A phenylalanine flanked by small alanines marks a hydrophobic patch on one helix of the target, an ACB domain-containing protein from Glomeraceae. The binder is a nanobody, and both chains are numbered sequentially.

Target: MTDTISSLVFNNAAQDFATHAKANKFTAEEVLEGYGLYKQAVSGDIPNDKTNSEAVQDIAWSMKKGIAQDEAATQYIAFVDKLKSKYSL

Starting nanobody: EVQLLESGGGLVQPGGSLRLSCAASGFLDILDIISWVRQAPGKGPEWVSGIGASSDKAYYARSVKGRFTISRDNSKNTLYLQMNSLRAEDTAVYYCARLYIELPDPGRLEYTMYRGQGTLVTVSS

Computed backbone of the complex, before any changes:
């Protein structure tokens, strides 16, 4: 029950985030923060073979290393809600 | 159109310091990450550091973290890179760059880079 509901809430937050990011509603910093939390939530820690990556997206993901996947999902949902409130979305 | 002009490069001994500047001729957009990228002779470009237009949050490549500090002065529309404890492997042309960030879907981040002409830093005895 809770896992199914949590997945629905997370996926809805992800869809909202992407929709608004495509509409240029968020700053680049906010996009990177959301991206990092999303990757940590879905994939867990960045793989060791990417820890030396110089790509901005991998750096954003690596900053969330160590956060449990369910906690990262919770933080992601809260972050998207915060952005929607900040920008009256 | 934003134009980026780097300055402050030069010859410095290992262990020394340099401060690079990047003057922008237009407004820095809150949608940009402003960055330093470097390219050593015979190598591909390497992202070094970045800072958001609207905050003091800074990002660093592992190879420079703890030695380099990025900062900005919005009143002068200028980005800085303070480079300390320089090593021979830091020798490169350093470019100021705008990274326009896109999120086509929640798990895929893409960016486009617009860079200046560059300033040469040589670290040598």

That phenylalanine, target F17, meets the binder's CDR3 loop, while CDR1 and CDR2 lie around target T27, A28 and E29. Each mutant is built on the incumbent, the best design so far, and its swaps carry forward only if it wins. All structures and outcomes here are computed predictions, not measurements.

## Mutant 1

G52E+L103E sharply reduces predicted target engagement relative to the starting design. Binder L103 originally rests against target F17, A18, A21, V31 and Y35, while G52 grazes target E29. The mutant cannot be placed reliably, so its contacts are unknown. Burying a charge at 103 is a plausible cost, as is repulsion at 52.

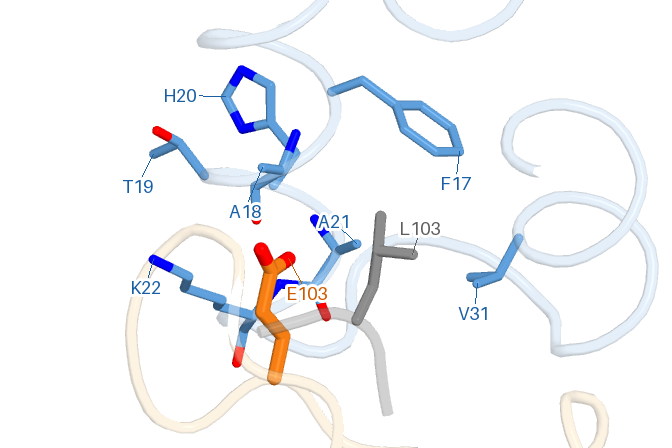
L103E overlaid on the earlier pose, with the old side chain gray, the new one orange and target residues, including F17, A18 and A21, blue. These views use one predicted model apiece and draw its polar contacts as dashes; some don't hold up in repeat predictions, and the text doesn't count them.

## Mutant 2

Modelling places L31R+P104L above the incumbent, and both swaps carry forward. Binder R31 keeps leucine's contact with target N24 and adds a hydrogen bond, which suits that polar amide. Position 104 still bonds to target K22 through its backbone, and binder L109 gains a backbone hydrogen bond to target Q57. Either swap could be responsible.

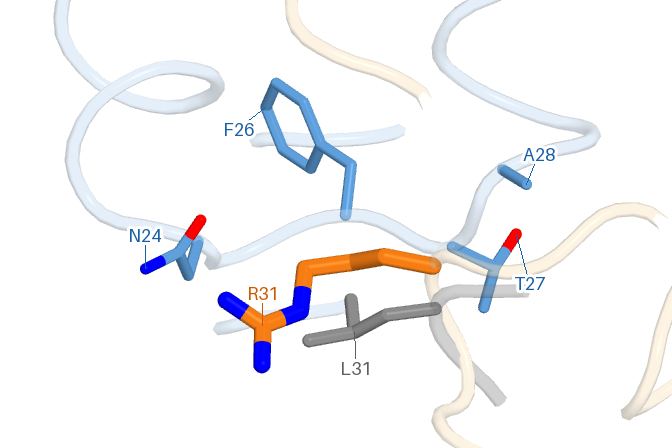
L31R beside target N24, F26, T27 and A28.

## Mutant 3

L103I+Y111P brings a large predicted loss in complex formation. Binder I103 keeps the F17 patch but trades target V31 for K22, and P111 touches target Q57 instead of V56. Binder L109 loses target L32 and its bond to Q57, suggesting that isoleucine's branching or proline's rigidity distorts the loop.

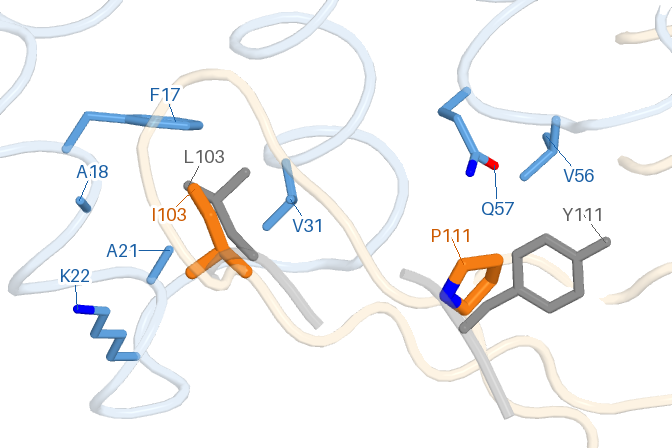
L103I+Y111P with target F17, K22, V31, V56 and Q57.

## Mutant 4

Here is what S54Q+L109W does: it greatly lowers predicted affinity. Binder position 54 stays marginal. W109 keeps target L32, Y35 and Q57 and reaches V56, but loses the backbone bond to Q57. Binder I101 and Y111 lose target A28 and V56 respectively, so the bulky ring may displace its neighbours.

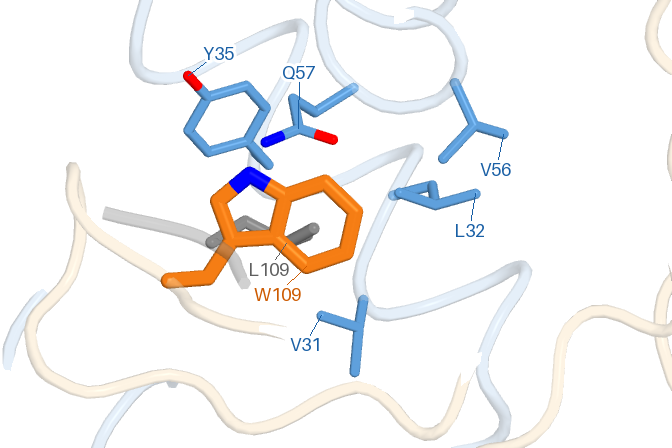
L109W among target L32, Y35, V56 and Q57.

## Mutant 5

Computed affinity after A53E+S54A stands below the incumbent's. Binder A54 gains contact with target T27, but Y59 loses target L32. Binder E53 only skims target E29, and bringing two acids close may be unfavorable.

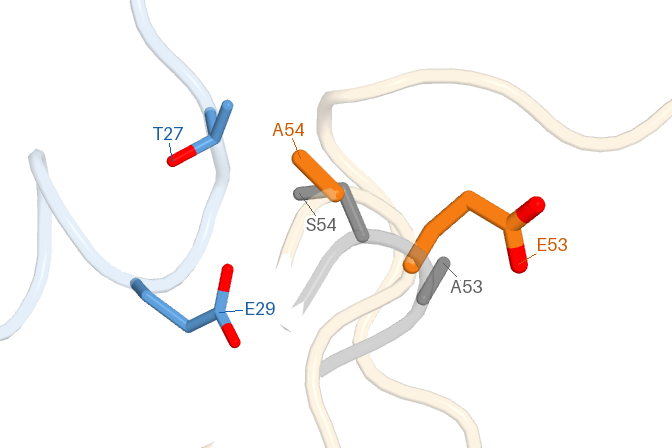
A53E+S54A near target T27 and E29.

## Mutant 6

Swapping in S55N+G107Q is expected to leave a weaker binder. Binder N55 keeps the backbone hydrogen bond to target E29 but loses the one from serine's hydroxyl, a natural partner for a carboxylate. Q107 gains contact with target Y38, which apparently cannot offset the missing bond or the loss of glycine's flexibility.

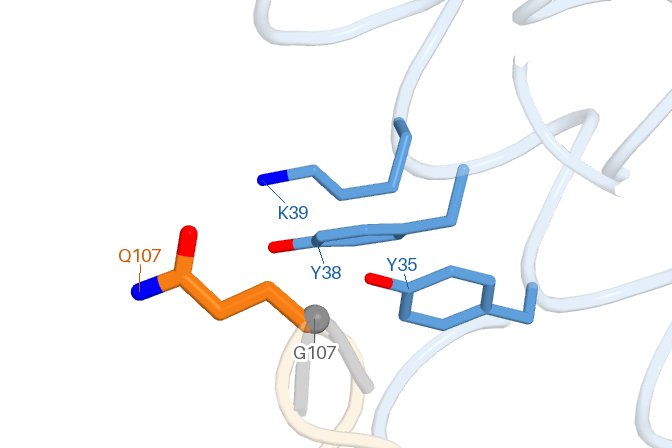
G107Q beside target Y35, Y38 and K39.

## Mutant 7

With R31N+G52A, predicted engagement falls relative to the incumbent. The shorter binder N31 gives up arginine's hydrogen bond and packing with target N24, a likely cost. Binder A52 and K57 now press against target E29, while S55 loses its backbone bond there and I101 loses target A28.

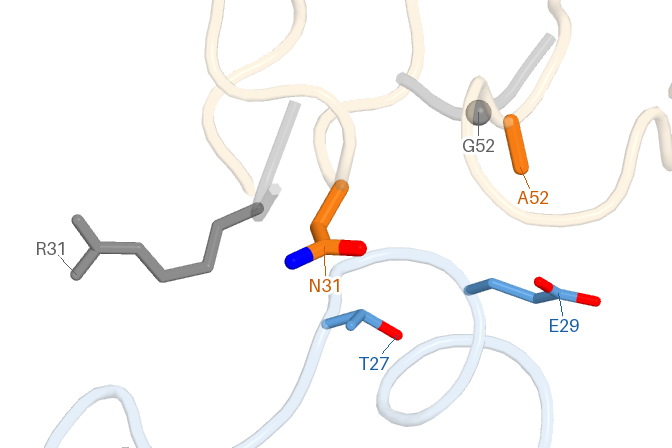
R31N+G52A near target T27 and E29, with the old binder overlaid on the new pose.

## Mutant 8

The calculation ranks S55R+Y100G below the incumbent. Despite its complementary charge, binder R55 finds no stable partner, and serine's hydrogen bonds to target E29 vanish. G100 loses tyrosine's faint touch on target N24. CDR1 also shifts, with binder R31 replacing I30 against target T27 and A28. The lost E29 bonds probably contribute.

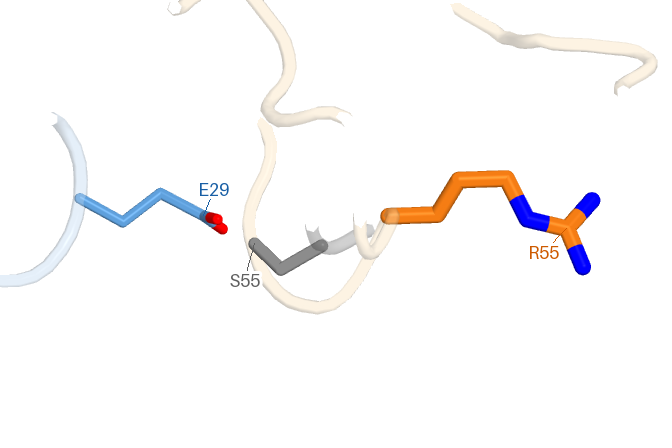
S55R beside target E29.

## Mutant 9

I33V+S54V makes no appreciable difference to modelled complex formation, so the incumbent stays. The shorter binder V33 nearly loses target A28 and L32, while V54 settles against target T27. These small changes may cancel.

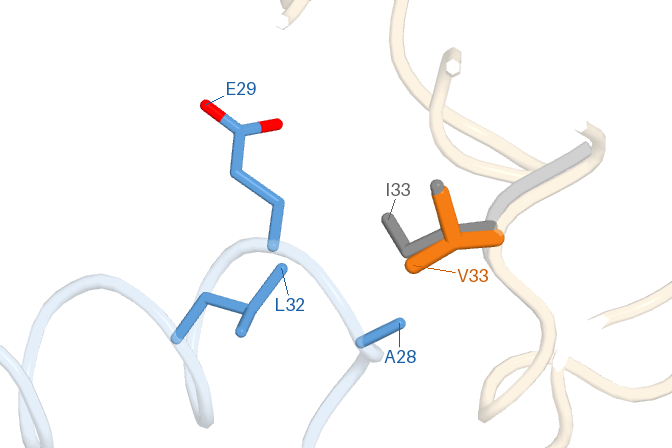
I33V with target A28, E29 and L32.

## Mutant 10

I101F+Y111T lowers this binder's predicted affinity. F101 keeps target A28 but exchanges V31 for L32 and V56, and binder T111 replaces packing against target V56 with a hydrogen bond to Q57. Binder I30, L103 and L109 each lose a contact, perhaps because the interface must rearrange around the larger ring.

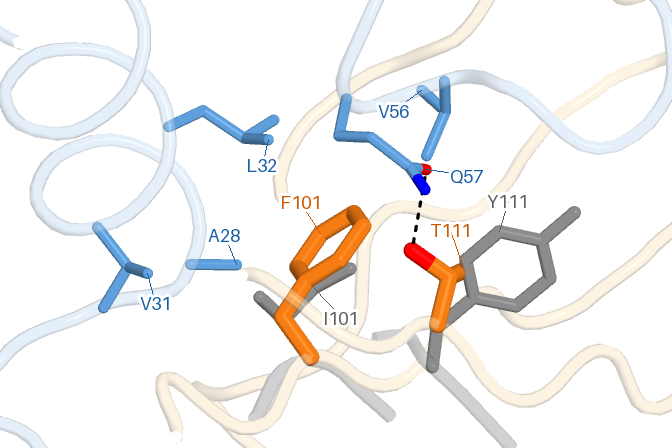
I101F+Y111T among target A28, V31, L32, V56 and Q57.

## Mutant 11

Computed affinity after Y100R+I101L stands above the incumbent's, and both swaps carry forward. Binder L101 keeps target A28 and V31 and adds L32, while R100 has no lasting target contact. Binder I30 gains target F26, and binder A61 gains target E54. L109 moves from target L32 to V31, which binder L103 releases. Leucine may fit this nonpolar helix face better, although an indirect effect of R100 remains possible.

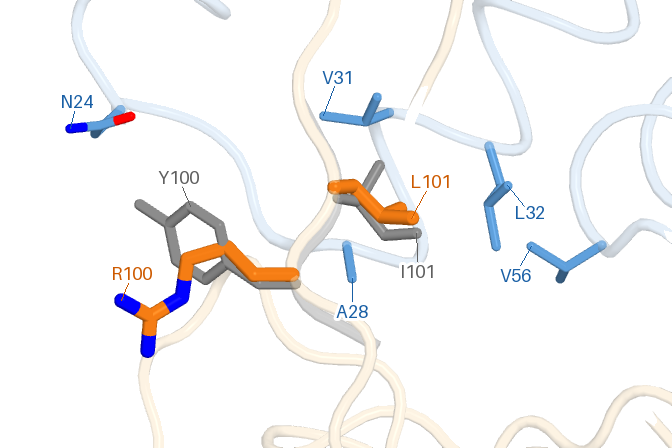
Y100R+I101L with target N24, A28, V31 and L32.

## Mutant 12

Introducing L101Q+L103H is predicted to leave a far weaker binder. Q101 retains only target V31, and binder H103 loses target F17, A18 and A21 altogether. Polar side chains appear to be poor substitutes for leucine on these hydrophobic surfaces.

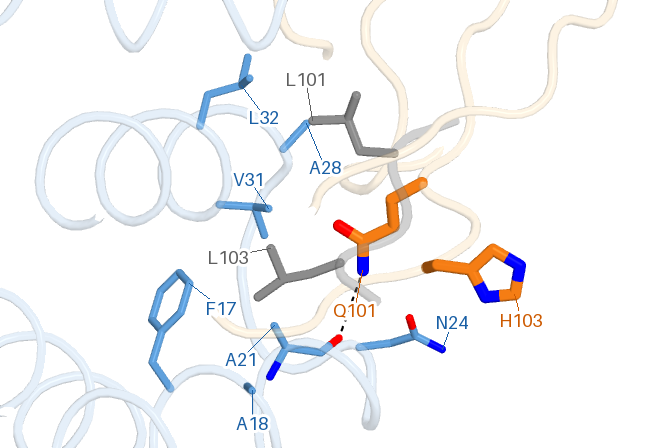
L101Q+L103H with target F17, A18, A21, V31 and L32.

## Mutant 13

G52A+M113E leaves modelled engagement comparable to the incumbent's, and neither swap is kept. Binder position 52 still just brushes target E29, and 113 has no stable target partner before or after. Binder S54 gains target T27, while S55 loses its backbone bond to target E29 and A61 loses target E54, with little net effect.

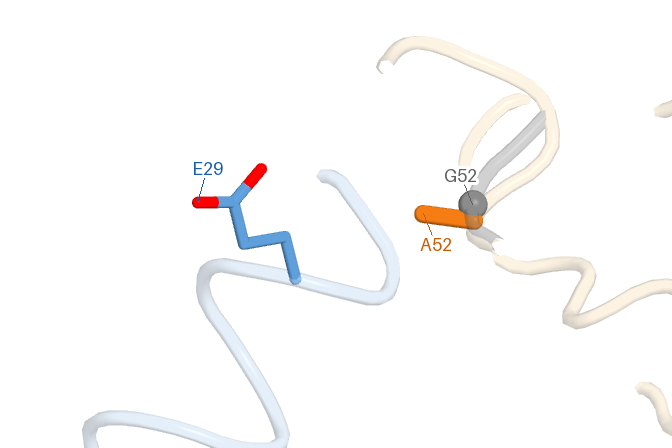
G52A beside target E29.

## Mutant 14

Prediction puts I30L+D32G far below the incumbent. Binder L30 loses target F26, T27 and the backbone-to-backbone hydrogen bond with A28. Binder R31 takes over that bond and switches from target N24's side chain to its backbone. G32, like the aspartate before it, hardly reaches the target. Either leucine's shape or glycine's flexibility could have shifted CDR1.

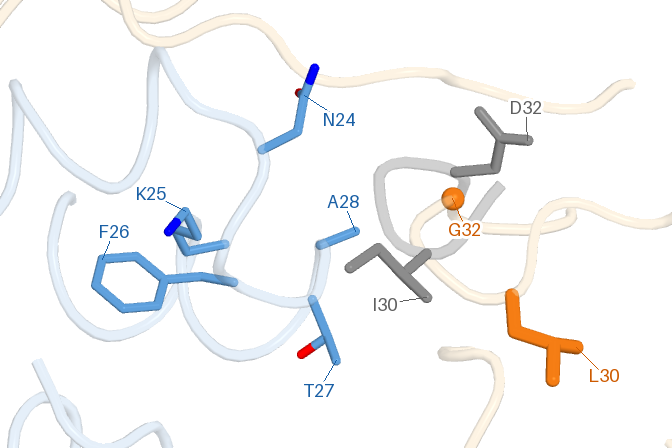
I30L+D32G near target N24, F26, T27 and A28.

## Mutant 15

For I30S+A53Y, predicted complex formation is essentially unchanged, and the incumbent stays. Binder S30 loses target F26 but keeps T27 and the backbone bond to A28, while Y53 merely grazes target E29. Set beside mutant 14, this suggests that backbone placement at 30 matters more than a hydrophobic side chain.

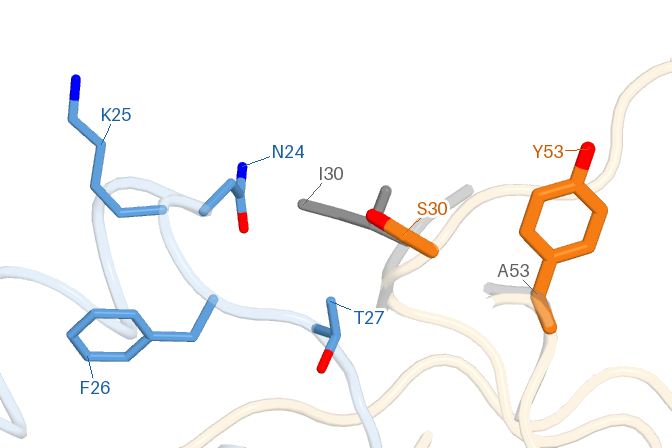
I30S+A53Y with target N24, K25, F26 and T27.

## Mutant 16

S54A+D105S keeps computed affinity about the same, and is not carried forward. Binder A54 gains target T27, A61 loses target E54, and position 105 still lacks a steady partner. Since S54A is tolerated here, A53E becomes the likelier cause of the drop in mutant 5, though the backgrounds differ.

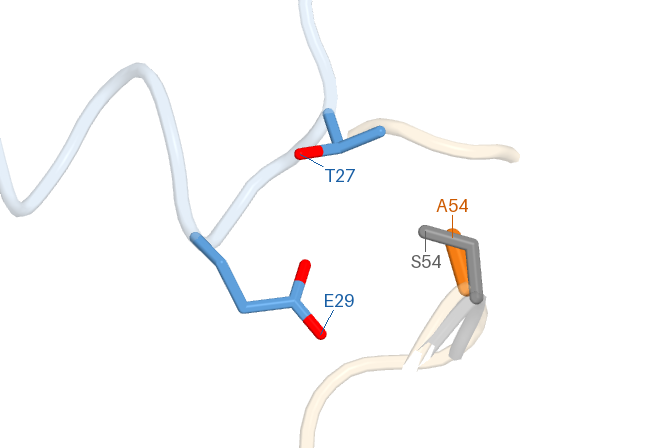
S54A near target T27 and E29.

## What the target wants

The best design carries L31R+Y100R+I101L+P104L. It is predicted to bind far better than the start, with a confidently modelled interface.

Its sequence: EVQLLESGGGLVQPGGSLRLSCAASGFLDIRDIISWVRQAPGKGPEWVSGIGASSDKAYYARSVKGRFTISRDNSKNTLYLQMNSLRAEDTAVYYCARLRLELLDPGRLEYTMYRGQGTLVTVSS

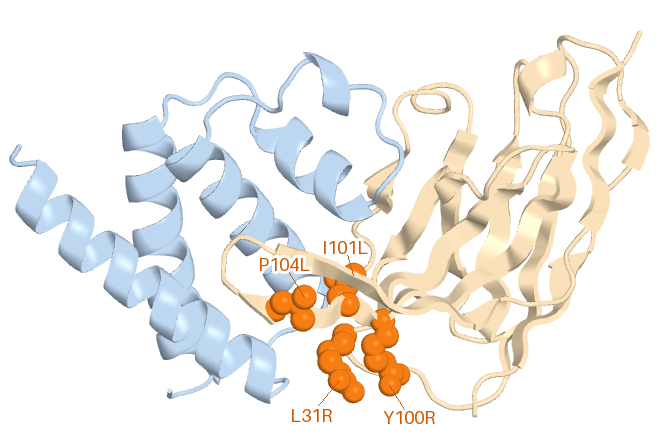
The final complex, with the target pale blue, the binder pale orange and side chains that differ from the start as orange spheres.

The predictions favor a hydrophobic CDR3 of moderate bulk: leucine at binder 101 against target A28, V31 and L32, at 103 against target F17, A18 and A21, and at 109 against target V31, Y35 and Q57. Binder P106 extends this surface to target A14 and Y38, while binder W47 and Y111 cover target V56.

Around that core, they favor well-placed hydrogen bonds: a long donor such as arginine at binder 31 for target N24, a small hydroxyl at binder 55 for target E29, and the binder's backbone at 30, 104 and 109 for target A28, K22 and Q57 respectively. Binder positions 54, 105 and 113 appear more forgiving.

They disfavor polar or charged replacements for the leucines at 101 and 103, large rings at 101 or 109, longer side chains at 55, acids near target E29, and swaps that shift the CDR1 or CDR3 backbone. Because every mutant pairs two swaps, each single-position preference remains an inference.